The starting design is a 72-residue minibinder directed at a thioredoxin-like fold domain-containing protein from Nitrososphaerota. It has no reliably predicted position on the target. All structures and binding outcomes here are computed, not measured.

Target sequence: MLNAGVKQNHAIEIFSAGCPLCRHITDEVEIGKCEGCSQTVYDINNMTDGVKRKMRDYGITSVPATIIDGNIKVVGIPDFPWICSDELYQKLKKEYPLRKS

Starting design: NPNYPYPYVVFVDGGVVLIQPIKKGPNYMEYRIKLTTDNGKQYVKTFEAPKYEEIDYDAVGEELLKEWKAQN

Each variant is built from, and compared with, the best design so far, called the incumbent. All replacements are in the binder.

## Variant 1

With valine 9 to threonine, phenylalanine 11 to glutamate and valine 16 to aspartate in place, the binder is predicted to underperform the incumbent. Three hydrophobic strand residues become polar or charged. Neither design docks convincingly, so no contact explains the loss.

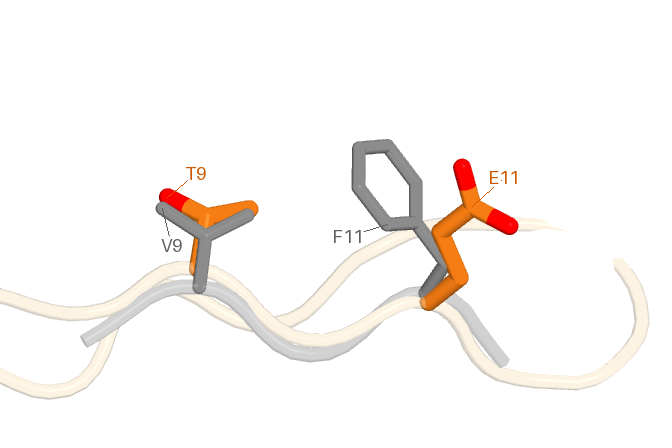
Valine 9 to threonine and phenylalanine 11 to glutamate, with the old binder overlaid on the new pose; close-ups show old side chains in gray, new ones in orange and target residues in blue, though none is near enough here. Here and below, any dashes link polar atoms that lie close in one sampled model; the text follows the consensus of the predictions, so the two can differ.

## Variant 2

The variant combining valine 9 to alanine, lysine 34 to glutamine and aspartate 38 to glycine is expected to bind less strongly. It trims a first-strand side chain and removes charges from the third strand and following loop. Its placement remains uncertain, leaving the cause open.

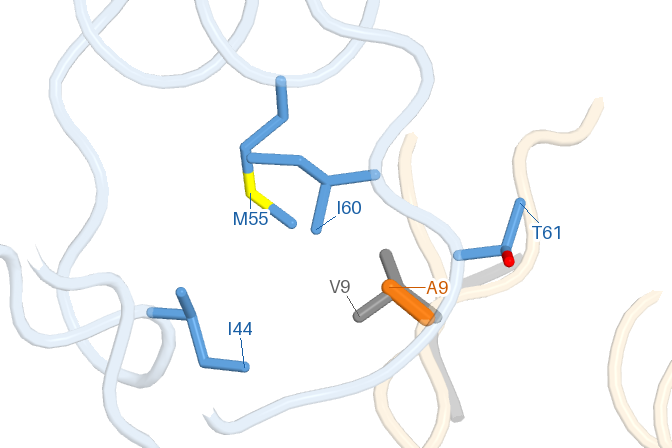
Valine 9 to alanine, with target Ile44, Met55, Ile60 and Thr61.

## Variant 3

Under tyrosine 6 to tryptophan, predicted binding is impaired. The larger ring in the N-terminal loop does not give the binder a defined position.

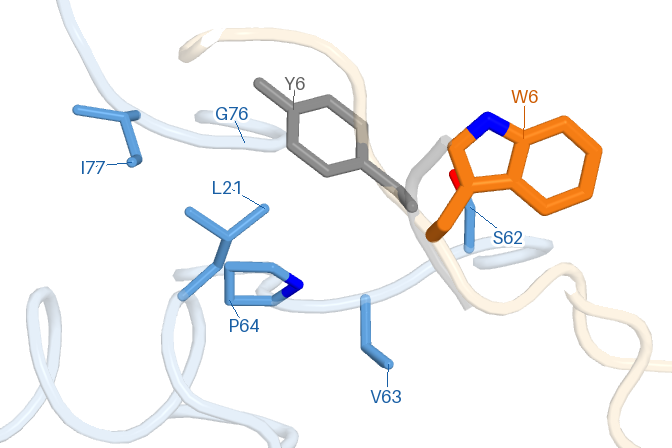
Tyrosine 6 to tryptophan, with target Leu21, Ser62, Val63, Pro64, Gly76 and Ile77.

## Variant 4

In the phenylalanine 11 to glutamate variant, the binder's modelled hold is weaker. Tested alone, this exchange of a ring for a charge is unfavorable, although there are no dependable contacts to show why.

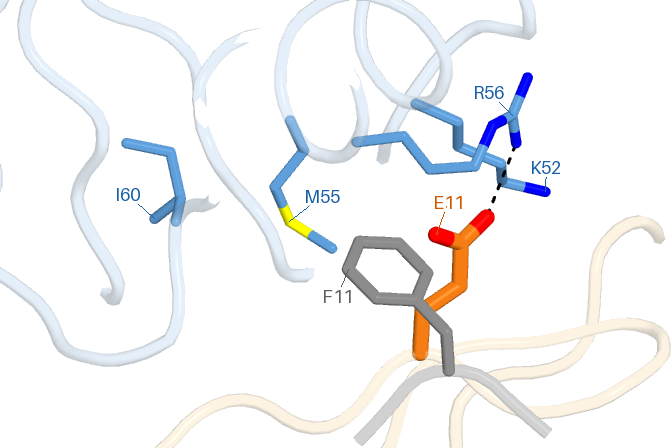
Phenylalanine 11 to glutamate, with target Lys52, Met55, Arg56 and Ile60.

## Variant 5

With tyrosine 6 to phenylalanine, the binder is predicted to fall behind the incumbent. Removing only the hydroxyl leaves the docking unresolved, and the starting design stays.

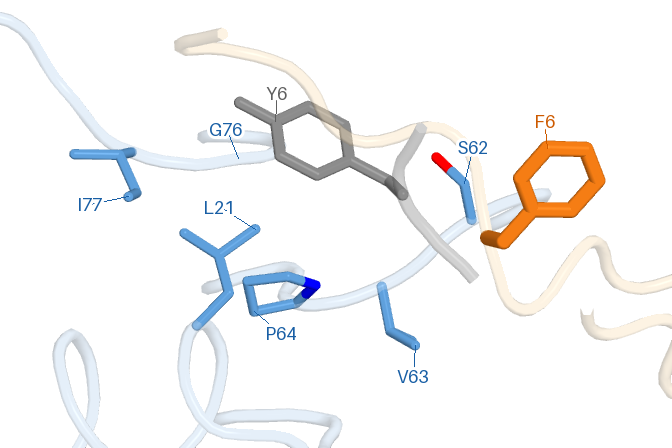
Tyrosine 6 to phenylalanine, with target Leu21, Ser62, Val63, Pro64, Gly76 and Ile77.

## Variant 6

The proline 7 to valine variant is predicted to bind more strongly and becomes the incumbent. A defined complex now emerges. Val7, in the loop before the first strand, rests against target Ala17, Cys19 and Val63 and forms a main-chain hydrogen bond with Val63. Proline lacks an amide hydrogen, so valine plausibly frees the backbone to pair with the target while supplying a compact hydrophobic group. Binder Val9 continues the pairing at target Thr61.

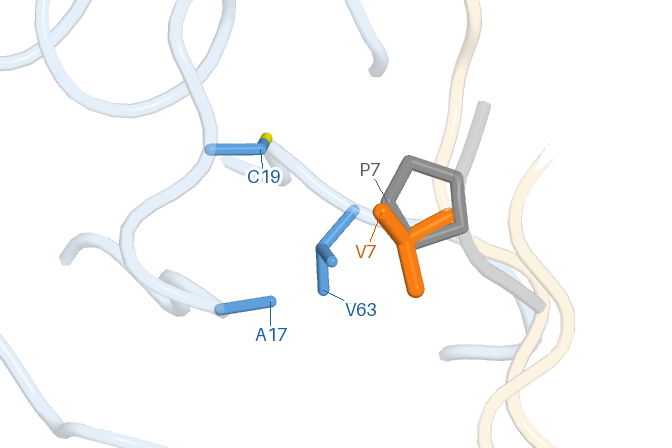
Proline 7 to valine, with target Ala17, Cys19 and Val63.

## Variant 7

Under valine 9 to leucine, lysine 34 to glutamate and aspartate 38 to alanine, computed binding is severely impaired. In the incumbent, Val9 lies against target Met55 and Thr61, Lys34 hydrogen-bonds to target Asn45, and Asp38 forms a salt bridge with target Lys52. The variant disturbs all these sites and no longer docks reliably, so no single replacement can be blamed.

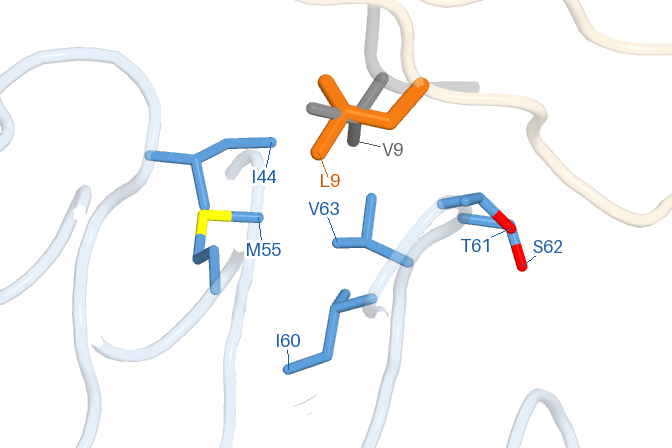
Valine 9 to leucine, with target Ile44, Met55 and Ile60 through Val63.

## Variant 8

With valine 7 to methionine, valine 16 to isoleucine and tyrosine 57 to phenylalanine, the predicted hold is much weaker. The defined complex disappears, including Val7's contacts and those of second-strand Val16 with target Met47. Tyr57, in the binder's helix, has no lasting target contact to lose. Crowding at position 7 or 16 is possible, but neither is tested alone.

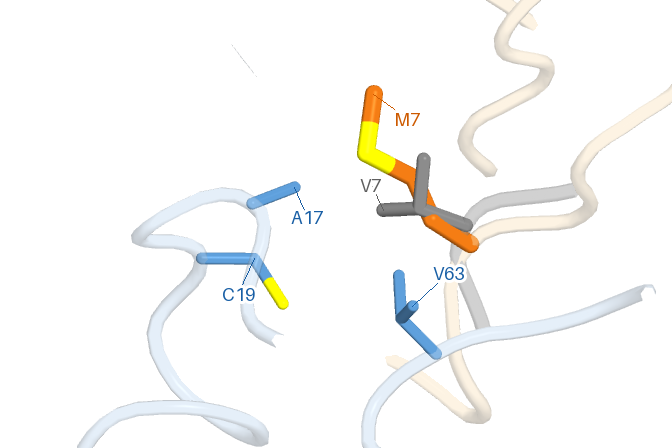
Valine 7 to methionine, with target Ala17, Cys19 and Val63.

## Variant 9

With tyrosine 6 to tryptophan and phenylalanine 11 to tryptophan, the binder is expected to underperform the incumbent. Tyr6 contacts target Leu21, Ser62 and Gly76, whereas Trp6 meets Val75 and Gly76. Trp11 retains phenylalanine's contacts with target Lys52, Met55 and Arg56, adding Met47 and a hydrogen bond to the Ile60 backbone. Position 6 may outweigh these additions, since tryptophan there is also unfavorable in variant 3.

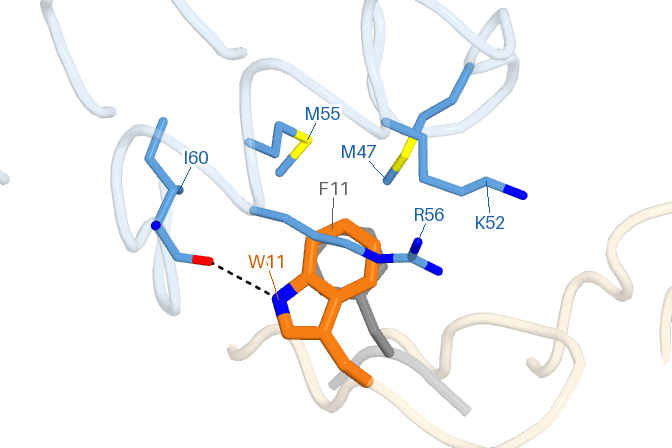
Phenylalanine 11 to tryptophan, with target Met47, Lys52, Met55, Arg56 and Ile60.

## Variant 10

The leucine 18 to glutamine variant is predicted to bind about as strongly and is not retained. This second-strand residue keeps its contact with target Ile44 and gains a hydrogen bond to Asn45, while binder Tyr8 loses contact with target Ser62. The gain and loss may cancel.

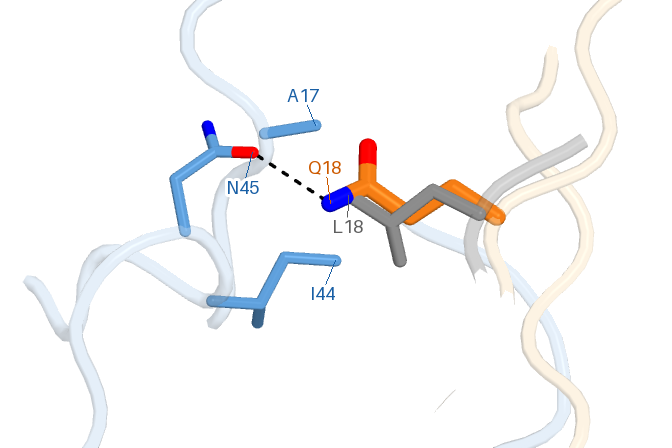
Leucine 18 to glutamine, with target Ala17, Ile44 and Asn45.

## Variant 11

Under leucine 18 to phenylalanine, modelled binding is impaired, and the binder's placement becomes uncertain. Given that leucine and glutamine both fit beside target Ile44, the site seems to tolerate polarity better than a broad, rigid ring.

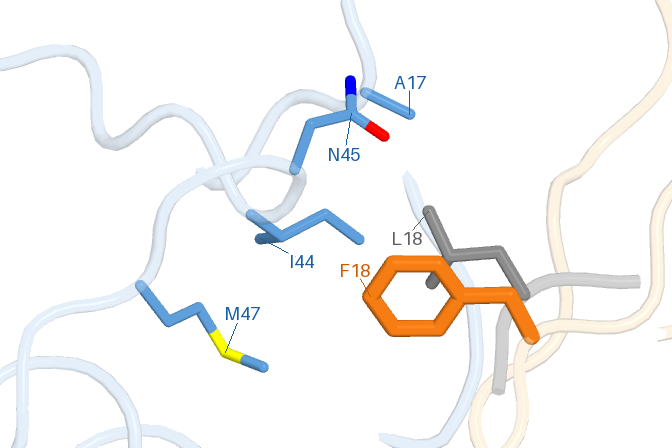
Leucine 18 to phenylalanine, with target Ala17, Ile44, Asn45 and Met47.

## Variant 12

In the aspartate 38 to valine variant, the computed hold is weaker. The salt bridge to target Lys52 disappears and valine makes no persistent contact instead, suggesting that this loop position needs a polar partner for the lysine.

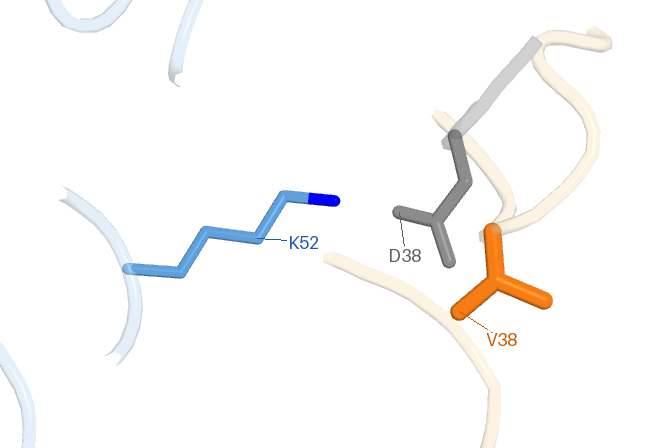
Aspartate 38 to valine, with target Lys52.

## Variant 13

With aspartate 38 to asparagine, the binder is predicted to roughly match the incumbent, which stays. A hydrogen bond to target Lys52 takes the place of the salt bridge. A neutral acceptor thus appears sufficient.

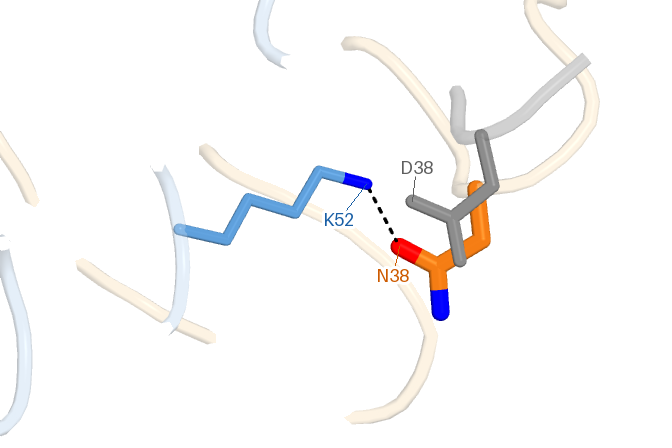
Aspartate 38 to asparagine, with target Lys52.

## Variant 14

The variant with tyrosine 4 to tryptophan and valine 7 to phenylalanine is expected to bind far less strongly. The incumbent's Tyr4 leans on target Leu21, and Val7 sits against Ala17, Cys19 and Val63. Enlarging both loop residues leaves no dependable arrangement. As in variant 8, position 7 may be overfilled, though the accompanying replacement could contribute.

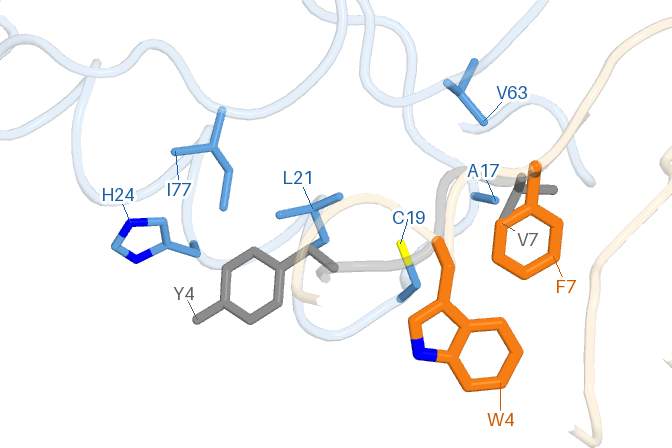
Tyrosine 4 to tryptophan and valine 7 to phenylalanine, with target Ala17, Cys19, Leu21, His24, Val63 and Ile77.

## Variant 15

Under tyrosine 6 to serine, predicted binding is improved, and this variant becomes the incumbent. Where tyrosine presses against target Leu21, Ser62 and Gly76, serine only grazes these residues, Val63 and Pro64. Lighter contact does not itself explain the gain. Since tryptophan and phenylalanine fare poorly here, one inference is that a ring hinders the neighboring backbone from settling against the target.

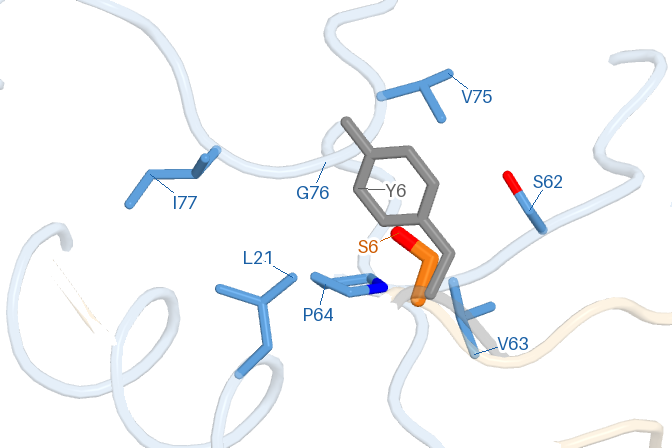
Tyrosine 6 to serine, with target Leu21, Ser62 through Pro64 and Val75 through Ile77.

## Variant 16

With tyrosine 8 to lysine, phenylalanine 11 to tyrosine and tyrosine 43 to phenylalanine, the modelled hold is stronger, and all three are carried forward. Tyr8 lies against target Ser62, while Lys8 merely brushes Thr61 and Ser62. Position 43, in the fourth strand, has no sustained target contact either way.

Tyr11 keeps phenylalanine's contacts with target Met55 and Arg56, exchanges Lys52 for Ile60, and hydrogen-bonds to the backbones of Met55 and Ile60. A hydroxyl anchoring the ring at the end of this target helix is an attractive explanation, but the variant does not isolate it.

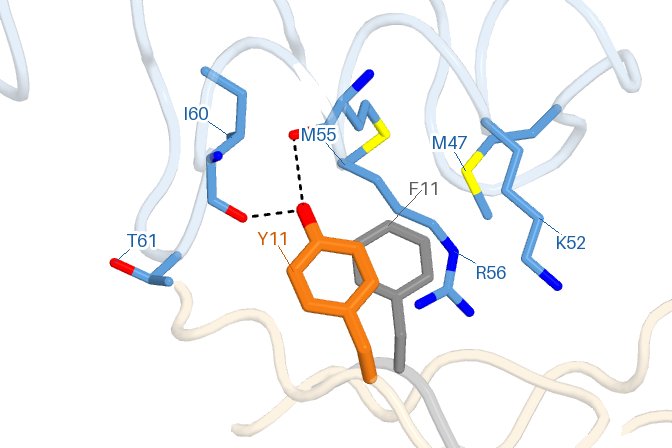
Phenylalanine 11 to tyrosine, with target Met47, Lys52, Met55, Arg56, Ile60 and Thr61.

## Variant 17

With lysine 23 to alanine, the binder is predicted to perform about as well as the incumbent, which is kept. Neither side chain at this second-strand position steadily engages the target, consistent with the neutral result.

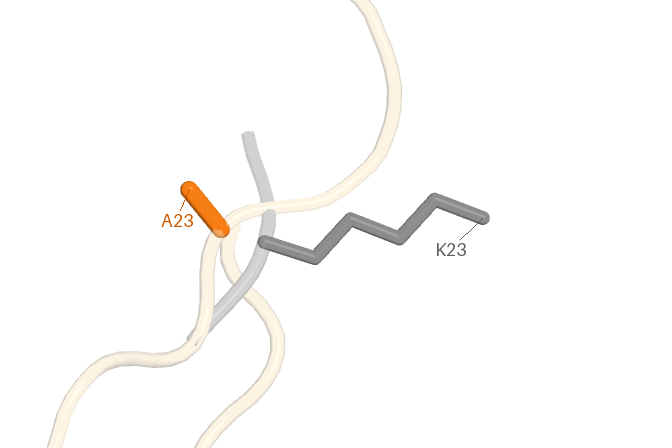
Lysine 23 to alanine, with no target residue near enough to draw.

## Variant 18

The variant with proline 5 to serine and threonine 36 to isoleucine is predicted to bind more strongly, and both are retained. Loop position 5 skims target Leu21 before and after. In the third strand, Thr36 has no stable target contact, whereas Ile36 rests against Asn45. Binder Asp38 also gains a backbone hydrogen bond to target Lys52, while binder Tyr4 loses contact with target Pro20. Isoleucine may help by filling space while remaining well suited to a strand, but its share of the gain is unknown.

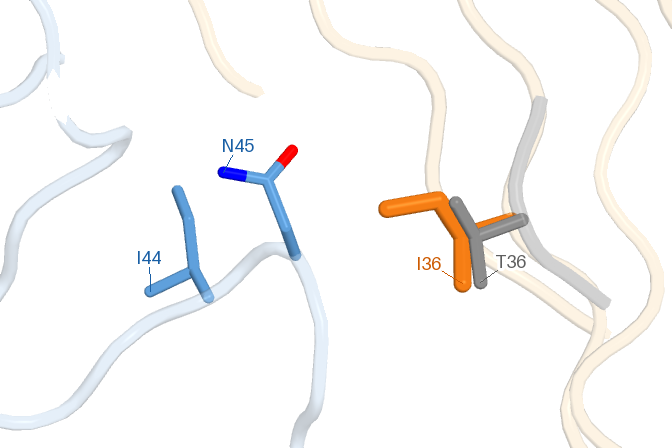
Threonine 36 to isoleucine, with target Ile44 and Asn45.

## Final design and target preferences

Variant 18 is the best design overall, with a confidently modelled interface and far better predicted binding than the start. Its new residues are Ser5, Ser6, Val7, Lys8, Tyr11, Ile36 and Phe43.

Final design: NPNYSSVKVVYVDGGVVLIQPIKKGPNYMEYRIKLITDNGKQFVKTFEAPKYEEIDYDAVGEELLKEWKAQN

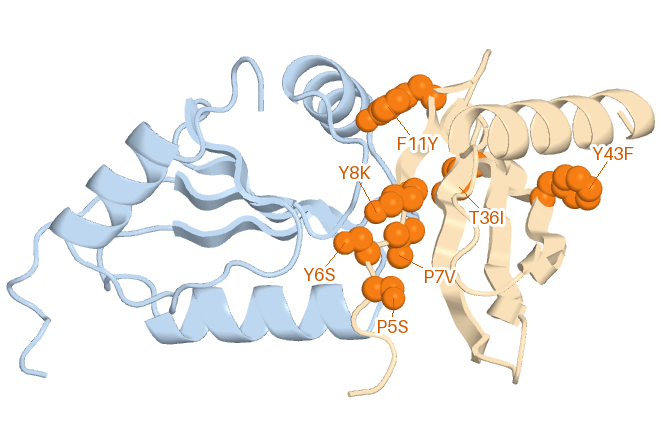
The final complex, with the target in pale blue, the binder in pale orange and side chains that differ from the start as orange spheres.

The predictions favor a binder that pairs its backbone with target Val63 and Thr61, using compact valines at positions 7 and 9 to cover Ala17, Cys19, Val63 and Met55. They favor a small residue at position 6 and an aromatic ring at position 11 against target Met55 and Arg56, with tyrosine also able to bond to the target backbone.

Alongside this core, binder Val16 meets target Met47, and leucine or glutamine at position 18 meets Ile44. Target Asn45 receives hydrophobic contact from binder Ile36, a hydrogen bond from Lys34 and another, to its backbone, from Gln42. Aspartate or asparagine at position 38 suits target Lys52.

The predictions disfavor proline at position 7, rings at 6 and 18, glutamate at 11 and valine at 38. Larger side chains at 7 and 9 also look risky, although that evidence comes only from combined replacements.